# Side-chain swaps in an antibody against the NusA S1 domain

The starting design is an antibody Fv, a paired heavy-chain and light-chain variable domain, set against the strands and loops of the S1 motif domain of the transcription termination/antitermination protein NusA from Thermus thermophilus. All structures and changes in binding here come from computation, not experiment.

Target sequence: GQVLTGVVTRVDNRGNVFVELGRGEAYLPRSEQIPTEKYHPGQRIKVYLKKVDKSAKGPSLLVSR

Starting design: VH: QVQLVQSGAEVKKPGSSVKVSCKASGGTSSDLAISWVRQAPGQGLEWMGWIFIAVGKTNYAQKFQGRVIITADESSNTAYMELNSLKSEDTAVYYCAKMAFFPYDDSGYGYVAAFDIWGQGTMVTVSS VL: DIVLTQTPLSLPVSLGDQASISCRSSQSLDDSDEPVSIHWYLQKPGQSPKLLIYKISNRASGVPDRFSGSGSGTDFTLKISRVEAEDLGVYFCSQSDESYRSTFGAGTKLELK

Here is the predicted structure of the unmutated complex.
Amino acid sequence: GQVLTGVVTRVDNRGNVFVELGRGEAYLPRSEQIPTEKYHPGQRIKVYLKKVDKSAKGPSLLVSR
Amino acid sequence: QVQLVQSGAEVKKPGSSVKVSCKASGGTSSDLAISWVRQAPGQGLEWMGWIFIAVGKTNYAQKFQGRVIITADESSNTAYMELNSLKSEDTAVYYCAKMAFFPYDDSGYGYVAAFDIWGQGTMVTVSS
Amino acid sequence: DIVLTQTPLSLPVSLGDQASISCRSSQSLDDSDEPVSIHWYLQKPGQSPKLLIYKISNRASGVPDRFSGSGSGTDFTLKISRVEAEDLGVYFCSQSDESYRSTFGAGTKLELK
Repeated sequence: GQVLTGVVTRVDNRGNVFVELGRGEAYLPRSEQIPTEKYHPGQRIKVYLKKVDKSAKGPSLLVSR
Repeated sequence: QVQLVQSGAEVKKPGSSVKVSCKASGGTSSDLAISWVRQAPGQGLEWMGWIFIAVGKTNYAQKFQGRVIITADESSNTAYMELNSLKSEDTAVYYCAKMAFFPYDDSGYGYVAAFDIWGQGTMVTVSS
Repeated sequence: DIVLTQTPLSLPVSLGDQASISCRSSQSLDDSDEPVSIHWYLQKPGQSPKLLIYKISNRASGVPDRFSGSGSGTDFTLKISRVEAEDLGVYFCSQSDESYRSTFGAGTKLELK
């Protein structure tokens, strides 16, 4: 659990956000977002690292705002 | 307005490598994403890959996977495209282009990209 | 991989004509679970490509209103209501997806008859 700065690289059609941290790609699901914030590709954001998930599905890092 | 200036023309032998630079300047030049697109003489456009300069995240067209390396230097706002194991069919003008992101629909979710600003192009000739 | 097929490959015109250029995708863009859209570029002789139309029908900044884009499914069209000399060149359609991977049509050369 730590605060990291990354860059939004993708926002999917359901509003889930993908953030590149340099050390890996992170997943910011809508449930972990600040509801009033909009996210767009290229945007720098600060996130809280919640856990590392090594499953085969998508990014291995889960983050929160 | 952002401007993209590329390195000069190059003549290469088959089997060698080339590295083309693309420096972004002017306007607000932070947090750029750059694509590389090439055009063989008299031919169409072929997307090669992209990079987000600030973080070095890349994506490559399947055709070039394993031969192309796209890198960036954030401090100089410069992207680089290196193409290895050159063949005569790699003779082309290589363009860098700034990616502009547009919301797919009114939801504000999902984005697509177009190329709104292009560099001047770099001619790479591969001949023996 | 979405393949874009442009027709015609060459379009001879007289100044003042209406011109119509077709772009057909190998897959319906309406059926995609991911955002995918069509963009149009013009490359004038000796120049870099320039963005004309994004997301099927939106004109880029500075593009005259004689240019229009339309389409859905697999069929997309760029129309020029009255061709001017500055419109001559090669037109490319392009698709981009949610991962910003792009492909281009082969191009349509708009030229004087």

Residues are numbered sequentially along each chain, without an antibody numbering scheme.

In CDR-H3, heavy-chain Tyr109 lies against target Asn13, Arg14, Gly15 and Arg30, while heavy-chain Gly110 pairs its backbone with target Val11 and Asp12. Heavy-chain Phe101 and Tyr111 meet at target Pro41. In CDR-H2, heavy-chain Phe52, Val55 and Lys57 cover target Val7, Thr9, Glu20 and Gly42.

Heavy-chain Asp31 and Glu74 form salt bridges with target Arg44, as light-chain Glu98 does with target Arg10. Light-chain Tyr100 rests on target Thr9 and Pro41. Each trial is compared with the template, meaning the best design so far.

## Trial 1: heavy-chain p.Tyr109Lys + light-chain p.Asp33Asn

With these swaps in place, predicted binding is about the same as for the template, which stays. Heavy-chain Lys109 still lies along target Asn13, Arg14 and Gly15, but trades tyrosine's hydrogen bond to target Arg30 for a nearby like charge. Light-chain Asn33 keeps the backbone hydrogen bond to target Asn13. The bond to Arg30 seems dispensable, at least in this pairing.

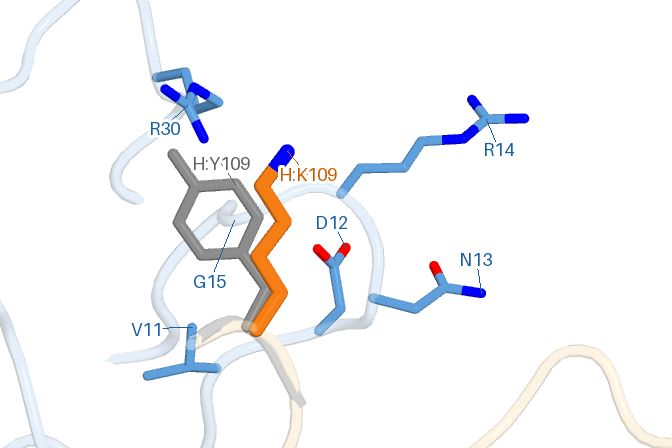
Heavy-chain p.Tyr109Lys beside target Asn13, Arg14, Gly15 and Arg30, with the old side chain gray, the new one orange and target residues blue. The close-ups each come from a single predicted structure, whose polar contacts are dashed; the text follows the consensus of the predictions, so the two can differ.

## Trial 2: heavy-chain p.Phe101Gln

The predicted effect of p.Phe101Gln on affinity is strongly detrimental, and the swap is dropped. In CDR-H3, the phenylalanine ring sits against target Pro41; with glutamine, the complex cannot be modelled reliably. Aromatic rings stack well on proline, so a flexible, polar amide may remove an important support.

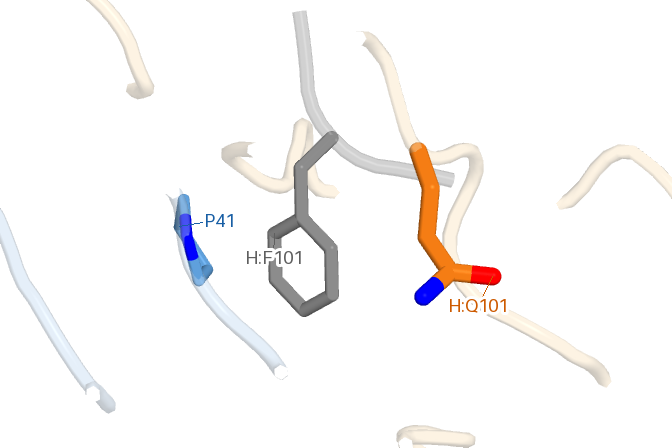
Heavy-chain p.Phe101Gln near target Pro41, with the variant laid onto the earlier design's pose.

## Trial 3: heavy-chain p.Phe52His + p.Tyr109Thr

This variant is predicted to bind far less strongly, so the template stays. Heavy-chain Phe52 covers target Thr9 and Gly42, and heavy-chain Tyr109 reaches from target Asn13 to Arg30. The variant has no dependable placement on the target. Histidine is more polar than phenylalanine and threonine much shorter than tyrosine, so either swap could be responsible.

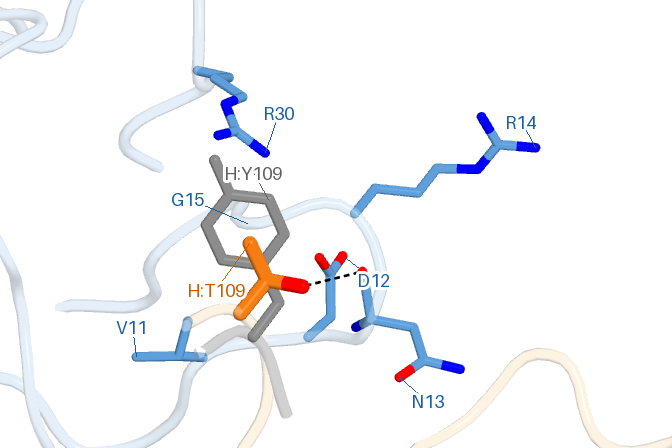
Heavy-chain p.Tyr109Thr with target Asn13, Arg14, Gly15 and Arg30.

## Trial 4: light-chain p.Ser99His

With p.Ser99His in place, computed binding is stronger, and this design becomes the template. Serine at this CDR-L3 position makes no lasting contact, whereas histidine settles against target Arg10. An imidazole ring offers a flat surface to arginine's long side chain, and this added packing is the likely source of the gain.

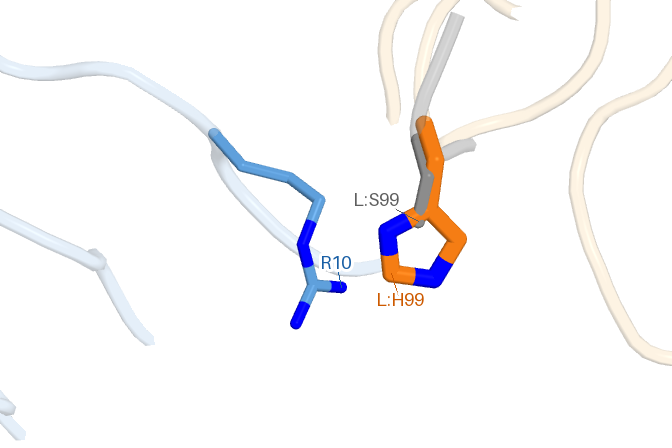
Light-chain p.Ser99His beside target Arg10.

## Trial 5: heavy-chain p.Ser30Thr + p.Gly110Arg

The expected effect on affinity is strongly detrimental, and neither swap is kept. In the template, heavy-chain Ser30 only grazes target Arg44, while heavy-chain Gly110 hydrogen-bonds to the backbone of target Val11 and Asp12. The variant yields no trustworthy model of the complex. A bulky arginine where the backbones meet is the natural suspect, although the pair does not isolate it.

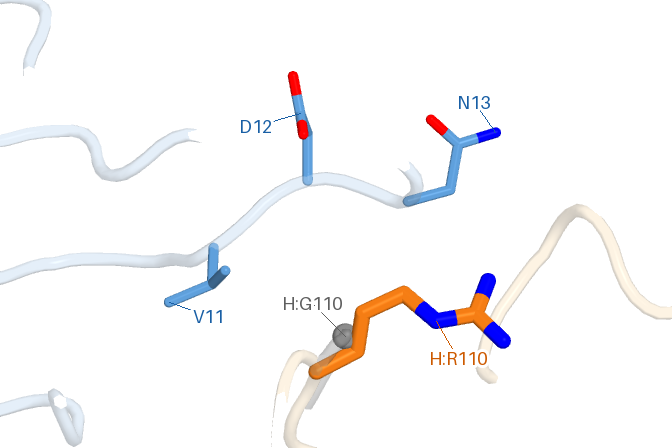
Heavy-chain p.Gly110Arg with target Val11, Asp12 and Asn13.

## Trial 6: heavy-chain p.Gly110Met

The p.Gly110Met variant is predicted to bind less strongly and is set aside. Methionine lies against target Asp12 and Asn13, but glycine's backbone pairing with target Val11 and Asp12 disappears. Target Asn13 also loses its contacts with heavy-chain Tyr109 and light-chain Asp33 and Pro35. Glycine probably suits this spot because, lacking a side chain, it lets the backbones approach closely.

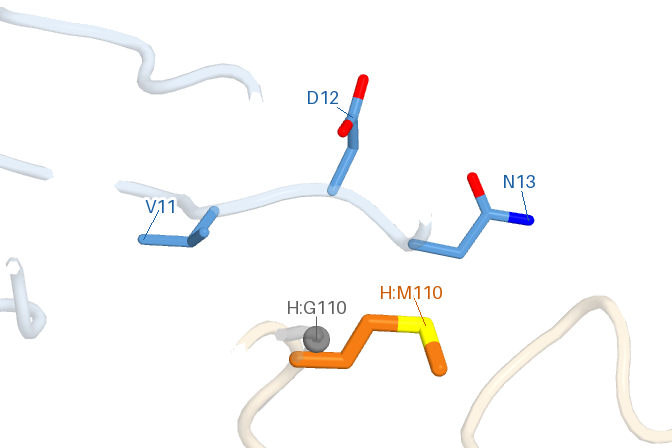
Heavy-chain p.Gly110Met beside target Val11, Asp12 and Asn13.

## Trial 7: heavy-chain p.Ser30Tyr + p.Tyr111Trp

With these swaps in place, modelled binding is stronger, and both enter the template. Heavy-chain residue 30 shifts from brushing target Arg44 to brushing target Gly42. Heavy-chain Trp111 keeps tyrosine's packing against target Val11, His40 and Pro41, but gives up its hydrogen bond to the backbone of target Tyr39. The salt bridge from light-chain Glu98 to target Arg10 also goes.

The broader indole ring may cover this patch well enough to outweigh those losses, but neither swap can take the credit alone.

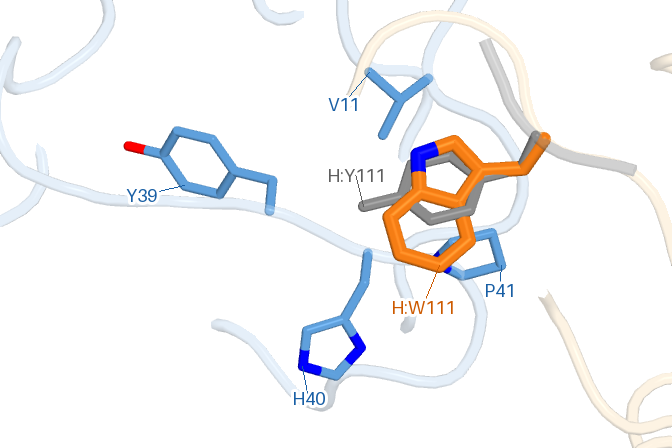
Heavy-chain p.Tyr111Trp with target Val11, Tyr39, His40 and Pro41.

## Trial 8: heavy-chain p.Tyr30Lys + light-chain p.Tyr100Gln

The computed effect on affinity is strongly detrimental, so the template stands. Heavy-chain Lys30 loses tyrosine's light touch on target Gly42. Light-chain Tyr100 packs against target Thr9 and Pro41 and hydrogen-bonds to the Thr9 backbone, whereas glutamine only skims these residues.

Heavy-chain Phe52 and Trp111 pick up contacts, but heavy-chain Lys57 loses a salt bridge to target Glu25. The light-chain swap gives up more contact and may be the main cause.

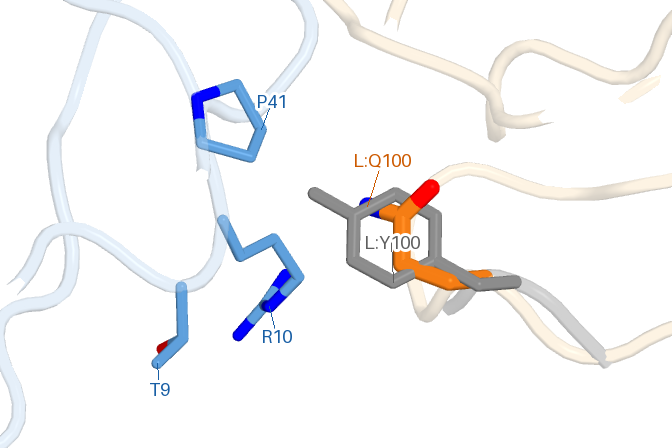
Light-chain p.Tyr100Gln with target Thr9, Arg10 and Pro41.

## Trial 9: heavy-chain p.Phe101Tyr + light-chain p.Glu98His

This variant is expected to bind about as strongly as the template and does not replace it. Heavy-chain Tyr101 keeps a ring on target Pro41 and also reaches target His40. Light-chain Glu98, by now only loosely touching target Arg10, Asp12 and Asn13, gives way to a histidine that grazes Arg10. Added contacts from heavy-chain Tyr30 and Asp31 bring no net gain. Set beside p.Phe101Gln, the result suggests that the aromatic ring is what matters.

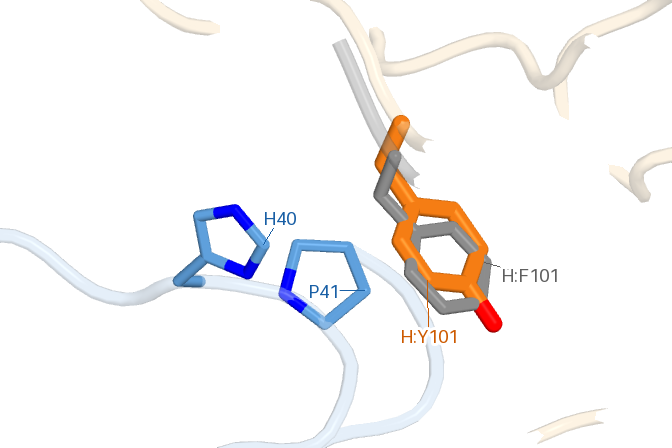
Heavy-chain p.Phe101Tyr beside target His40 and Pro41.

## Trial 10: light-chain p.Ser32Val + p.Tyr100Ser

With these swaps in place, predicted binding is weaker, and both are dropped. Light-chain Val32 loses serine's faint contact with target Asn13, and light-chain Ser100 holds neither target Thr9 nor Pro41. Light-chain Glu98 regains its salt bridge to target Arg10, and heavy-chain Trp111 adds a backbone hydrogen bond to target Val11. These apparently cannot make up for what is lost, most visibly the tyrosine.

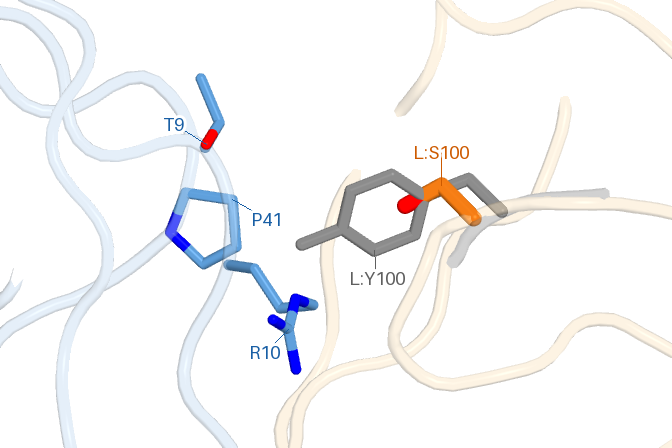
Light-chain p.Tyr100Ser with target Thr9, Arg10 and Pro41.

## Trial 11: heavy-chain p.Tyr109Arg + light-chain p.Ser32His

No appreciable effect on affinity is expected, and the template is unchanged. Heavy-chain Arg109 retains contact with target Asn13 but lets go of target Arg14, Gly15 and Arg30. Light-chain His32 brushes target Asn13 much as serine does. New packing by heavy-chain Tyr30, Phe52 and Phe101 may compensate. As with lysine, a long side chain seems acceptable at heavy-chain position 109 despite its positive charge.

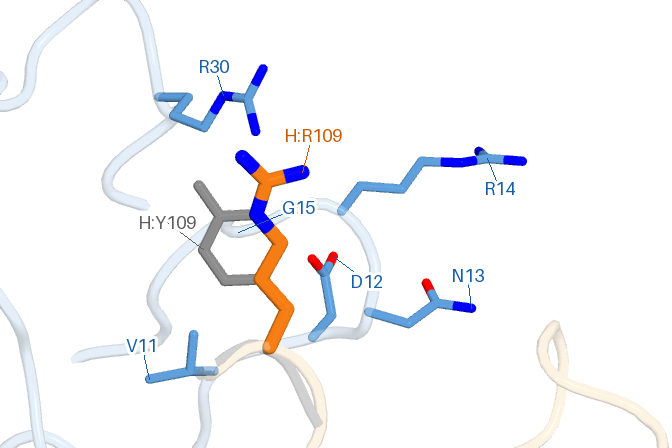
Heavy-chain p.Tyr109Arg with target Asn13, Arg14, Gly15 and Arg30.

## Trial 12: heavy-chain p.Tyr30Phe

The p.Tyr30Phe variant is predicted to bind about as strongly, so tyrosine stays. In CDR-H1, phenylalanine leans on target Arg44, where tyrosine only skims target Gly42. The hydroxyl appears to contribute little here.

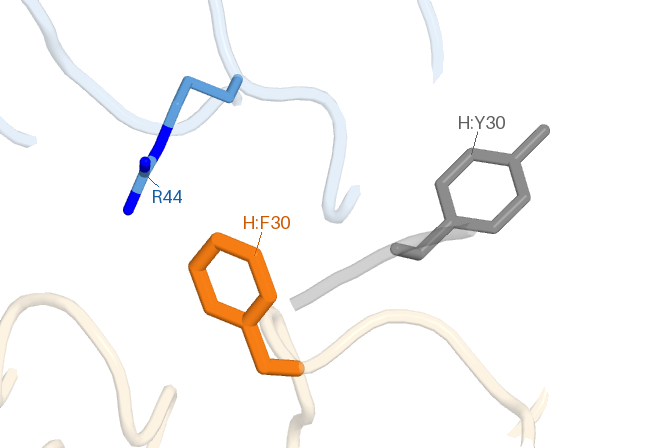
Heavy-chain p.Tyr30Phe beside target Arg44, with the old binder laid onto the new pose.

## Trial 13: light-chain p.Tyr100Asp

With p.Tyr100Asp in place, computed binding is weaker, and the swap is discarded. Aspartate makes only glancing contact with target Thr9, losing both the hydrogen bond and the packing against target Pro41. Heavy-chain Gly110 also loses its backbone bond to target Val11, though heavy-chain Tyr30, Asp31 and Phe52 gain contacts. A short, charged side chain seems unable to span the surface that tyrosine covers.

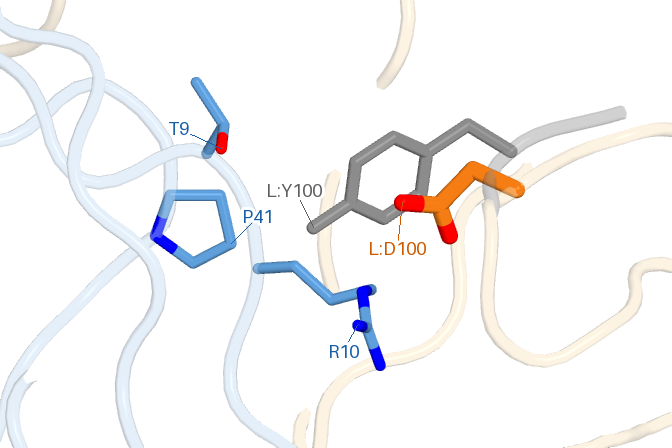
Light-chain p.Tyr100Asp with target Thr9, Arg10 and Pro41.

## Trial 14: light-chain p.Tyr100Leu

The predicted effect of p.Tyr100Leu on affinity is strongly detrimental, and the template stays. Leucine still meets target Pro41, but neither touches nor hydrogen-bonds to target Thr9. Heavy-chain Phe52 and Trp111 again add contacts without rescuing the design. Hydrophobic bulk alone appears insufficient, although the contacts do not explain why leucine fares worse than aspartate.

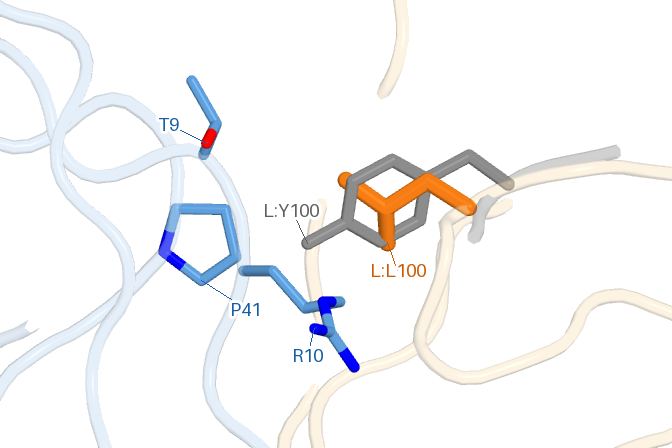
Light-chain p.Tyr100Leu with target Thr9, Arg10 and Pro41.

## Trial 15: heavy-chain p.Tyr30Phe + light-chain p.Tyr100Phe

This variant is expected to bind less strongly and is not carried forward. Heavy-chain Phe30 makes no persistent contact this time. Light-chain Phe100 keeps a ring on target Pro41 but loses the packing and hydrogen bond at target Thr9. Because p.Tyr30Phe alone is about neutral, the cost probably comes from removing the light-chain tyrosine's hydroxyl.

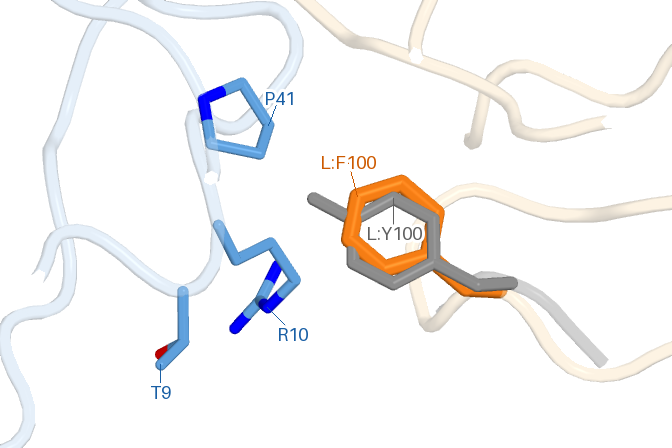
Light-chain p.Tyr100Phe with target Thr9, Arg10 and Pro41.

## Trial 16: heavy-chain p.Asp31Glu

With p.Asp31Glu in place, modelled binding is stronger, and the swap joins the template. Glutamate preserves aspartate's salt bridge to target Arg44, while adding packing against target Val7 and Gly42 and a backbone-to-backbone hydrogen bond with Gly42. Neighbouring heavy-chain Tyr30 now contacts target Gln43. The extra methylene plausibly lets CDR-H1 settle against the target while keeping the charges paired.

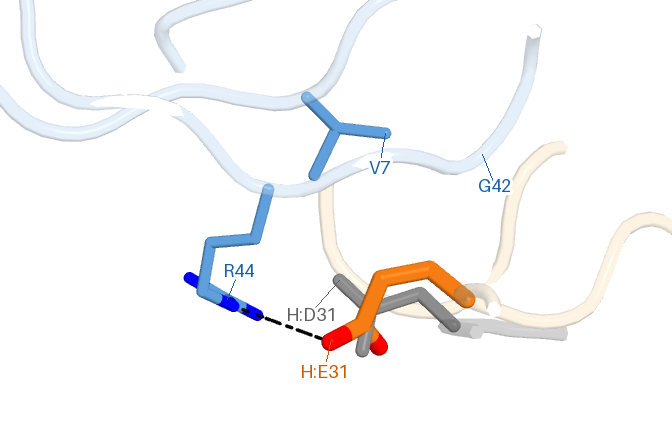
Heavy-chain p.Asp31Glu beside target Val7, Gly42 and Arg44.

## The resulting design

The best design carries heavy-chain p.Ser30Tyr + p.Asp31Glu + p.Tyr111Trp and light-chain p.Ser99His. It is predicted to bind far more strongly than the starting design, and its interface is modelled with confidence.

Final design: VH: QVQLVQSGAEVKKPGSSVKVSCKASGGTSYELAISWVRQAPGQGLEWMGWIFIAVGKTNYAQKFQGRVIITADESSNTAYMELNSLKSEDTAVYYCAKMAFFPYDDSGYGWVAAFDIWGQGTMVTVSS VL: DIVLTQTPLSLPVSLGDQASISCRSSQSLDDSDEPVSIHWYLQKPGQSPKLLIYKISNRASGVPDRFSGSGSGTDFTLKISRVEAEDLGVYFCSQSDEHYRSTFGAGTKLELK

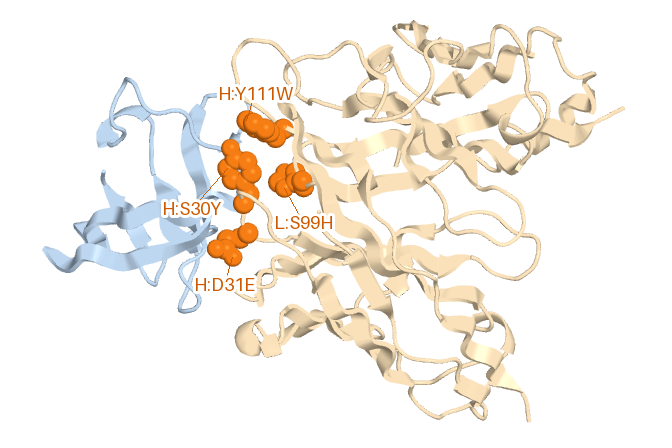
The whole final complex, with the target pale blue, the binder pale orange and side chains that differ from the start as orange spheres.

## What this target wants from a binder

The predictions favor aromatic rings around target Pro41: phenylalanine or tyrosine at heavy-chain position 101, tyrosine at light-chain position 100, and tryptophan at heavy-chain position 111, whose gain is seen only together with heavy-chain Tyr30. The light-chain tyrosine is especially demanding, probably because it combines packing with a hydrogen bond to the target Thr9 backbone.

They also favor glycine at heavy-chain position 110 for backbone pairing with target Val11 and Asp12, histidine at light-chain position 99 against target Arg10, and glutamate at heavy-chain position 31 to engage target Val7, Gly42 and Arg44. There is more freedom at heavy-chain position 30, where either tyrosine or phenylalanine serves, and at 109, where lysine and arginine are tolerated in the pairs tried.

The predictions argue against bulk at heavy-chain Gly110, trading the ring of heavy-chain Phe101 for an amide, and every tested replacement of light-chain Tyr100. Heavy-chain Phe52, changed only in a pair that fares badly, is safest left in place.